Interviewer: How does a binder grip exposed strands that need both backbone hydrogen bonds and cover for their greasy side chains? That is the problem posed by this site on Craniofacial development protein 2-like, from Silurus.

The target, possibly a single domain: MTGKGREIADMMERRKVDMLCVQEIKWKGSKARNIGGGFKLFYYGVDEKRNGIGVILKEEYSKRVVEVKRVSDRVIIMKLEIGGMMINVMSDYAPQVGCEMEQKVRFWSKLDEVVDGIPTNERLVIGTDFNGHVGEGN

The starting 64-residue minibinder: LRILFYNGKYQVIYYAVYNGKRPILFIVPAESEEQAERIARRLARRYRGDGYIYDVEKDRVRKV

The predicted pose of the binder on its target:
Amino acid sequence: MTGKGREIADMMERRKVDMLCVQEIKWKGSKARNIGGGFKLFYYGVDEKRNGIGVILKEEYSKRVVEVKRVSDRVIIMKLEIGGMMINVMSDYAPQVGCEMEQKVRFWSKLDEVVDGIPTNERLVIGTDFNGHVGEGN
Amino acid sequence: LRILFYNGKYQVIYYAVYNGKRPILFIVPAESEEQAERIARRLARRYRGDGYIYDVEKDRVRKV
């Protein structure tokens, strides 16, 4: 956890990454935590056993966060103000259970709902993990 | 503002237009270039837009 955070912070600094979408955070709670190296983790997890979603931000950008909406343990939406513009960043990943058709329908339906709920004059970035199956074939 | 996913050797970057009005930027991780191409094609079937594949290790991008 702490050691994992340092490794992530080192990678983000090396690659000049400002924001990193992370999944499978098996921490209980709804918090923001410093992970070292000038980076901050915003996360939501129901328990320590499954799922969990988060976003790691460079500290200078974490100060520009105006809203964090923790929708579920698979979906987090952050709103940042940068240069007078509102930027909405959604991080999510599809569940690895259920048949592929159900996963695809659930994913696209949720996507439409989120898009409809964000003002059209604000920027929208969607970071989503298709979990291998949602992006396939049919 | 540089955004990545923690996992994935590739990132699909897709500049989409939703319902002809709303720009949306998609960023989707992939483990292979072949998977990234499949994801880009899936996004292109649903949204008009322009797609790119970013090779995380090589720090190079190409248009799909």

Designer: It pairs its own strands with them, around target Met19 to Cys21 and Leu124 to Thr128. None of these binders has been made or tested; structures and outcomes alike are predictions.

Interviewer: In the binder, do tryptophan in place of Phe5, lysine in place of Arg22 and methionine in place of Leu25 weaken or strengthen the grip?

Designer: Neither; the predicted grip is essentially unchanged. Trp5 additionally reaches target Val22 and Asp92, Lys22 loses a bond to target Pro119, and Met25 keeps the strand pairing. The parent sequence, our best so far, changes only when a variant beats it.

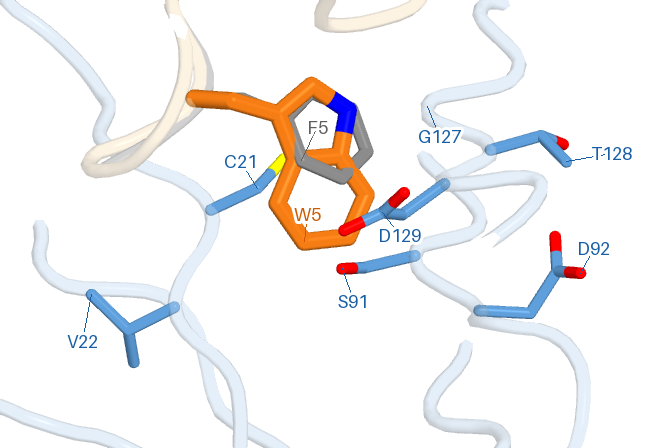
Tryptophan (orange) in place of Phe5 (gray), with target residues in blue, including Val22 and Asp92. Only one of the repeated predictions is pictured each time, with dashes for its possible hydrogen bonds; the description keeps to bonds found in a majority of the models.

Interviewer: Are isoleucine in place of Leu1, tryptophan in place of Arg2 and asparagine in place of Leu25 favourable or unfavourable?

Designer: They look neutral in the prediction. Ile1 loses target Asp18, but Trp2 and Asn25 keep their backbone bonds, which may explain the tolerance.

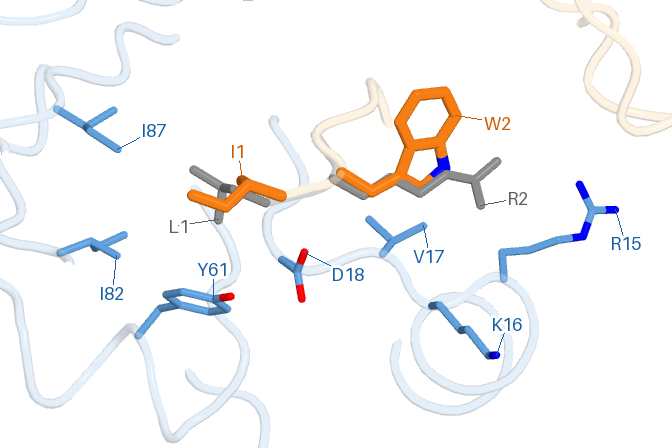
Tryptophan in place of Arg2 and isoleucine in place of Leu1, near target Val17 and Tyr61.

Interviewer: How would histidine in place of Phe5, serine in place of Tyr6 and leucine in place of Pro23 change engagement?

Designer: They strengthen predicted engagement, and all enter the parent sequence. His5 hydrogen-bonds to target Gln23, and Ser6 adds a bond to the backbone of target Cys21. Leu23, like the proline, only grazes the target. Polar bonds may repay the lost aromatic packing, though no replacement is isolated.

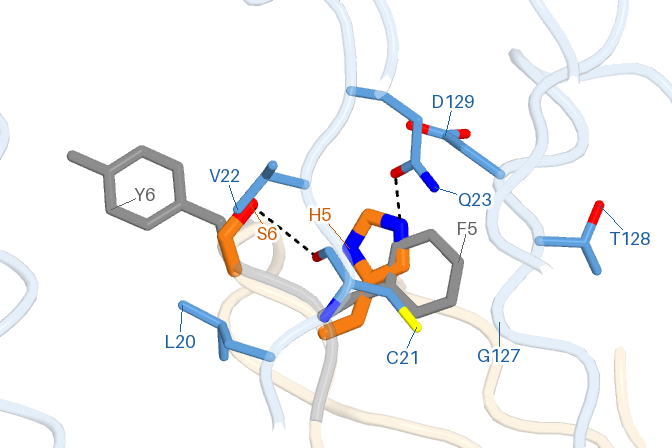
Histidine in place of Phe5 and serine in place of Tyr6, near target Cys21 and Gln23.

Interviewer: With tyrosine in place of Leu1, isoleucine in place of Ser6 and threonine in place of Ile24, how does the variant compare?

Designer: It is predicted to bind worse than the parent sequence. Ile6 lacks serine's bonding hydroxyl, Thr24 loses target Val115, and Tyr1 trades target Ile82 for Ile87. Any of these could contribute.

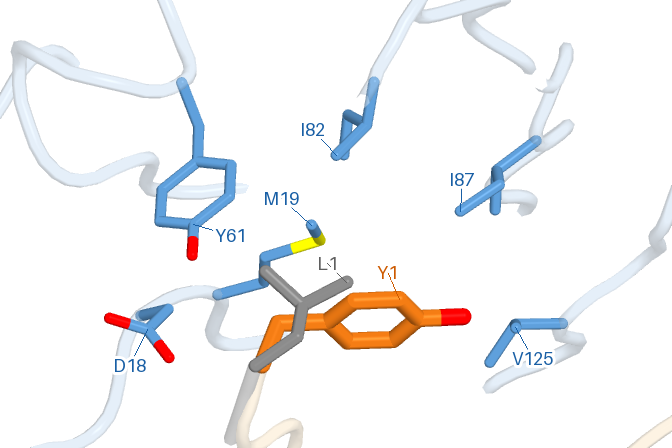
Tyrosine in place of Leu1, near target Tyr61, Ile82 and Ile87.

Interviewer: Is binding worse with tyrosine in place of Leu1, phenylalanine in place of Arg22 and tyrosine in place of Leu23?

Designer: Yes, far worse by prediction. No reliable placement emerges, so the new contacts are unknown, though phenylalanine cannot reproduce Arg22's hydrogen bonds to the target backbone around Ile118.

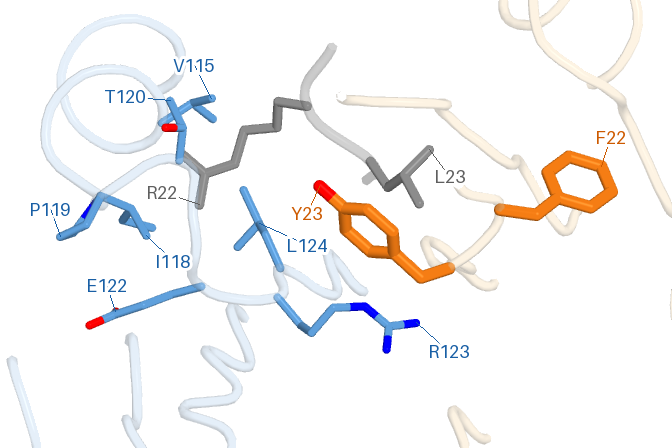
Phenylalanine in place of Arg22 and tyrosine in place of Leu23, overlaid on the earlier pose near target Ile118 and Arg123.

Interviewer: Do valine in place of Leu1, lysine in place of Arg38 and threonine in place of Asp59 loosen or tighten the grip?

Designer: They greatly loosen the predicted grip, leaving the binder's position uncertain. Leu1 had nestled against target Tyr61 and Ile82, while the other two hardly met the target. Those contacts do not explain so large a loss.

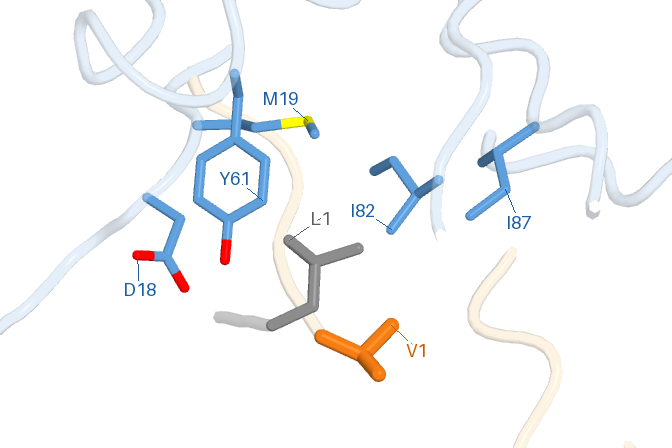
Valine in place of Leu1, overlaid on the earlier pose near target Tyr61 and Ile82.

Interviewer: Do arginine in place of Tyr18 and aspartate in place of Arg22 help or hurt?

Designer: They are predicted to help, and both join the parent sequence. Arg18 gives up tyrosine's bond to target Asp116 but takes over Arg22's bonds to the backbone of target Val115 and Ile118. Asp22 only brushes target Arg123, while binder Leu23 now pairs with target Leu124. Moving the arginine may let the strand pairing extend.

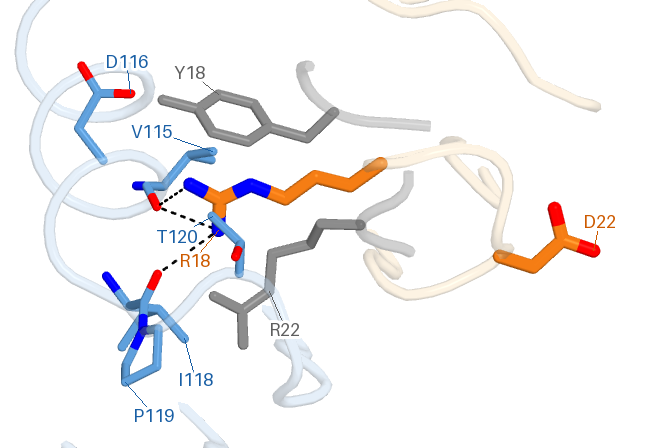
Arginine in place of Tyr18 and aspartate in place of Arg22, near target Val115 and Ile118, with the old binder overlaid on the new pose.

Interviewer: What happens to engagement with phenylalanine in place of Asn7, phenylalanine in place of Ile27 and lysine in place of Tyr54?

Designer: Modelled engagement weakens sharply, with no dependable bound arrangement. Asn7 had bonded to target Asp129, Tyr54 to target Arg15, and Ile27 had paired with the target strand. Lost bonds or crowding could be responsible.

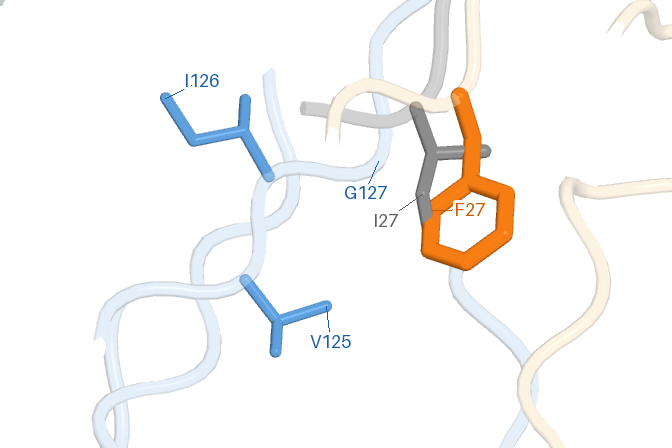
Phenylalanine in place of Ile27, near target Val125, Ile126 and Gly127.

Interviewer: How does a variant with glutamine in place of Asn19, leucine in place of Tyr47 and asparagine in place of Asp59 compare?

Designer: Its predicted binding is much worse. Asn19 had hydrogen-bonded to target Thr120, and Tyr47 to target Asp112; neither successor holds a steady contact. Asn59 eases away from target Arg15. The polar bonds probably depend on precise reach and chemistry.

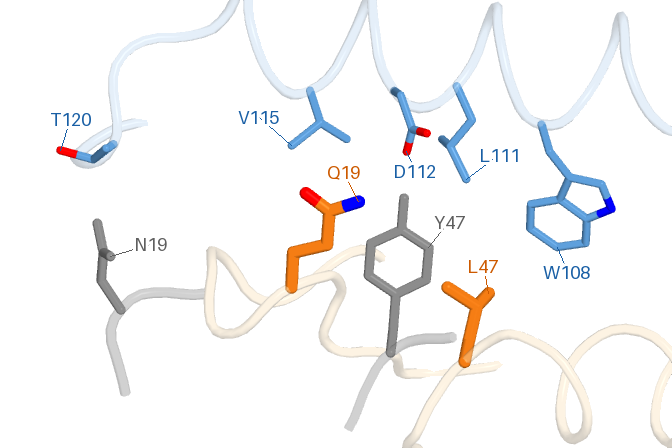
Leucine in place of Tyr47 and glutamine in place of Asn19, near target Asp112 and Thr120.

Interviewer: Is the binder worse with tyrosine in place of Leu23 and glutamine in place of Asp59?

Designer: Yes, it is expected to bind far worse. Tyr23 loses leucine's packing against target Arg123 and pairing with target Leu124, whereas Gln59 still meets target Arg15. That suggests, without proving, that the ring fits this loop poorly.

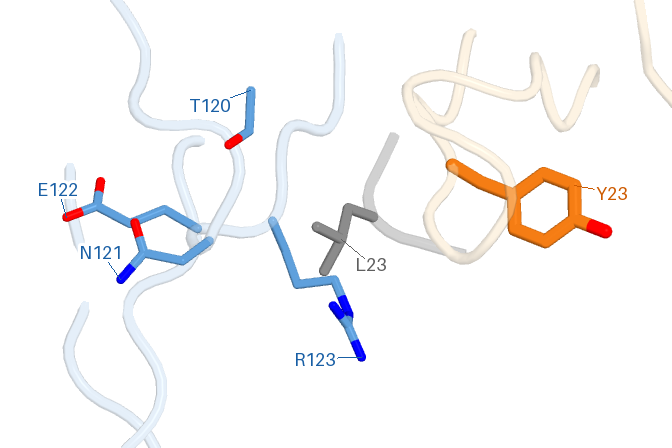
Tyrosine in place of Leu23, near target Thr120 to Arg123.

Interviewer: Do valine in place of His5, glutamate in place of Leu25 and alanine in place of Gly51 weaken or strengthen the grip?

Designer: They strengthen the computed grip, and all pass into the parent sequence. Glu25 keeps the strand pairing and adds a salt bridge to target Arg123, a plausible contributor. Val5 retains only target Gly127, and Ala51 has no lasting contact. Elsewhere, binder Arg18 switches to a salt bridge with target Asp116, while binder Lys21 bonds to the nearby target backbone.

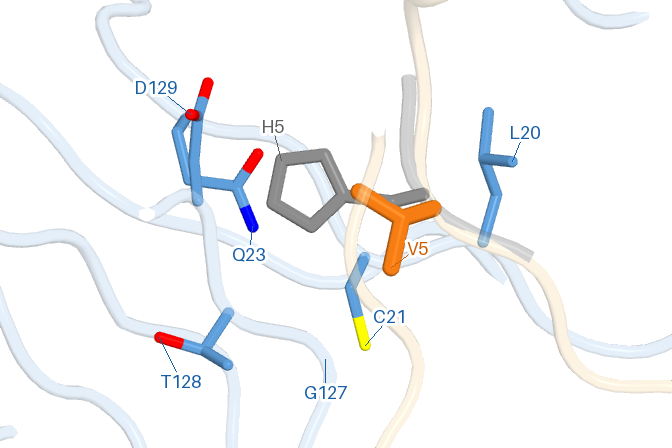
Valine in place of His5, near target Cys21, Gln23 and Gly127.

Interviewer: Are valine in place of Leu4 and leucine in place of Arg46 favourable or unfavourable?

Designer: Strongly unfavourable, as modelled. Val4 preserves its backbone pairing. Leu46 still rests against target Trp108 but cannot form arginine's salt bridge to target Asp112. That loss may matter, along with the disappearance of binder Lys21's bonds.

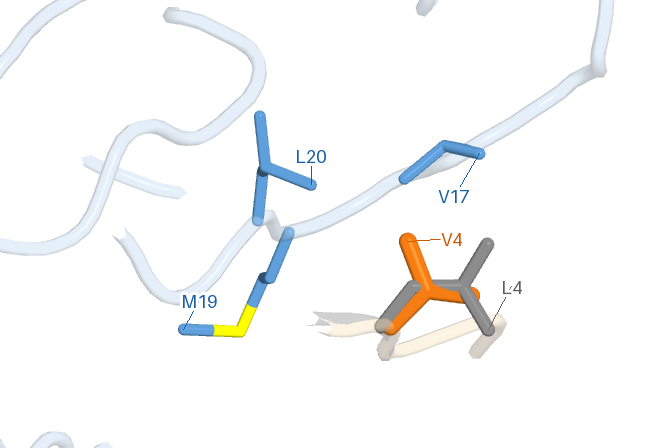
Valine in place of Leu4, near target Val17, Met19 and Leu20.

Interviewer: How would serine in place of Phe26, lysine in place of Arg42 and tyrosine in place of Arg45 alter engagement?

Designer: Predicted engagement falls steeply. Ser26 scarcely reaches target Ile126, which the ring had covered, and Lys42 leaves target Trp108, Val134 and Asn138 for Gly135. Binder position 45 makes little contact either way. Lost hydrophobic cover is a likely cost.

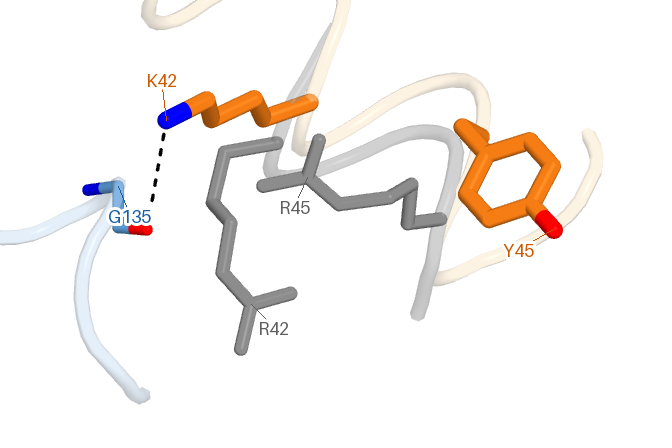
Lysine in place of Arg42 and tyrosine in place of Arg45, near target Gly135, with the old binder overlaid on the new pose.

Interviewer: With glutamine in place of Leu23, threonine in place of Ile24 and valine in place of Ile39, how does binding compare?

Designer: It is predicted to be far worse. Gln23 keeps its backbone bond but loses packing along target Asn121 to Arg123. Thr24 trades target Val115 for Leu124, while Val39 retains target Phe130. Binder positions 23 and 24 may need their nonpolar bulk.

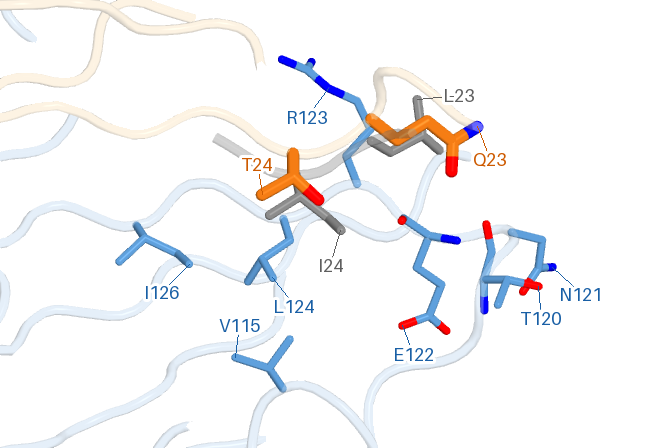
Glutamine in place of Leu23 and threonine in place of Ile24, near target Val115, Arg123 and Leu124.

Interviewer: Does binding suffer with glutamine in place of Leu1, alanine in place of Leu4 and valine in place of Arg38?

Designer: Yes, modelled binding is worse. Gln1 and Ala4 keep most of their partners, and Val38 gains target Val134 and Gly135, so the cause is unclear. Reduced hydrophobic burial could contribute, as could the loss of binder Arg18's salt bridge.

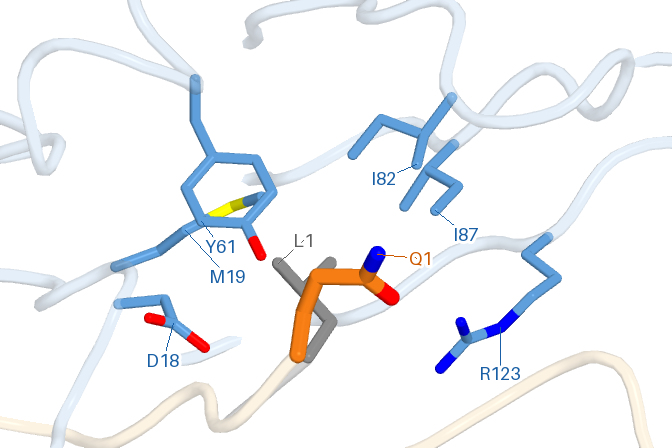
Glutamine in place of Leu1, near target Met19, Tyr61 and Ile82.

Interviewer: Do tyrosine in place of Arg2 and leucine in place of Arg18 tighten or loosen the grip?

Designer: They loosen the predicted grip. Tyr2 keeps the backbone pairing but loses a bond to target Arg15. Leu18 still touches target Val115 but forfeits the salt bridge to target Asp116, suggesting that packing alone is a poorer match.

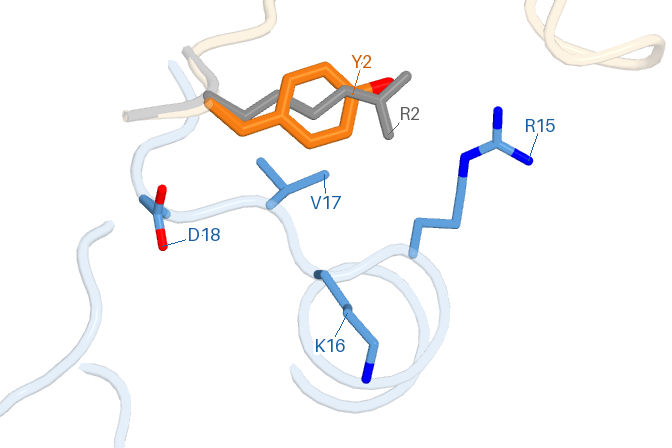
Tyrosine in place of Arg2, near target Arg15 to Asp18.

Interviewer: Are phenylalanine in place of Glu25 and aspartate in place of Pro29 favourable or unfavourable?

Designer: Very unfavourable, the prediction says. Phe25 lies against target Arg123 without the salt bridge. Asp29 gains hydrogen bonds but puts a negative charge where proline had met target Asp129. Both replacements plausibly worsen the charge match.

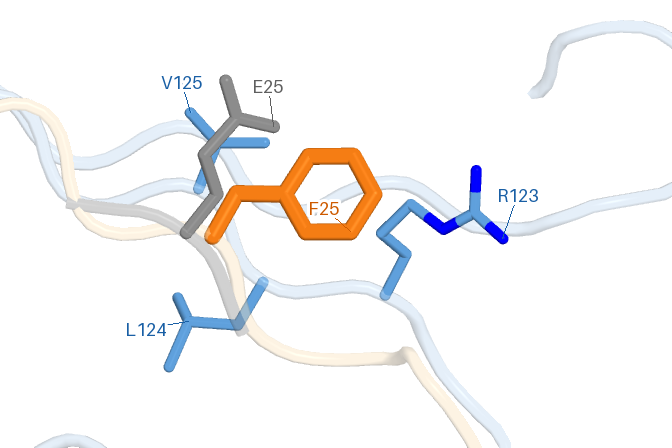
Phenylalanine in place of Glu25, near target Arg123, Leu124 and Val125.

Interviewer: Which design comes out best overall?

Designer: The one carrying Val5, Ser6, Arg18, Asp22, Leu23, Glu25 and Ala51. It is predicted to bind far better than the start, with a confidently modelled interface.

Its sequence: LRILVSNGKYQVIYYAVRNGKDLIEFIVPAESEEQAERIARRLARRYRGDAYIYDVEKDRVRKV

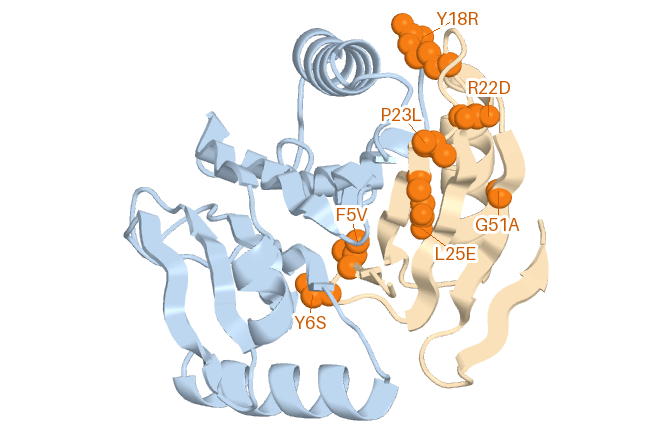
The final complex, with the target pale blue, the binder pale orange and side chains that differ from the start as orange spheres.

Interviewer: What does this target want from a binder?

Designer: The predictions favour backbone pairing through binder positions 2, 4, 6, 23, 25 and 27, with nonpolar cover from Leu1, Leu4, Leu23, Ile24 and Phe26. Position 5 needs no large ring, and a small hydroxyl suits position 6. Around that core, they favour complementary charges: binder Arg18 with target Asp116, binder Glu25 with target Arg123, and binder Arg46 with target Asp112, supported by hydrogen bonds from binder Lys21, Arg42 and Tyr47. Because the replacements come in groups, each preference is an inference. Still, the predictions argue against tyrosine at binder position 23, threonine at 24, an acid beside target Asp129, and swapping salt bridges for hydrophobic contact.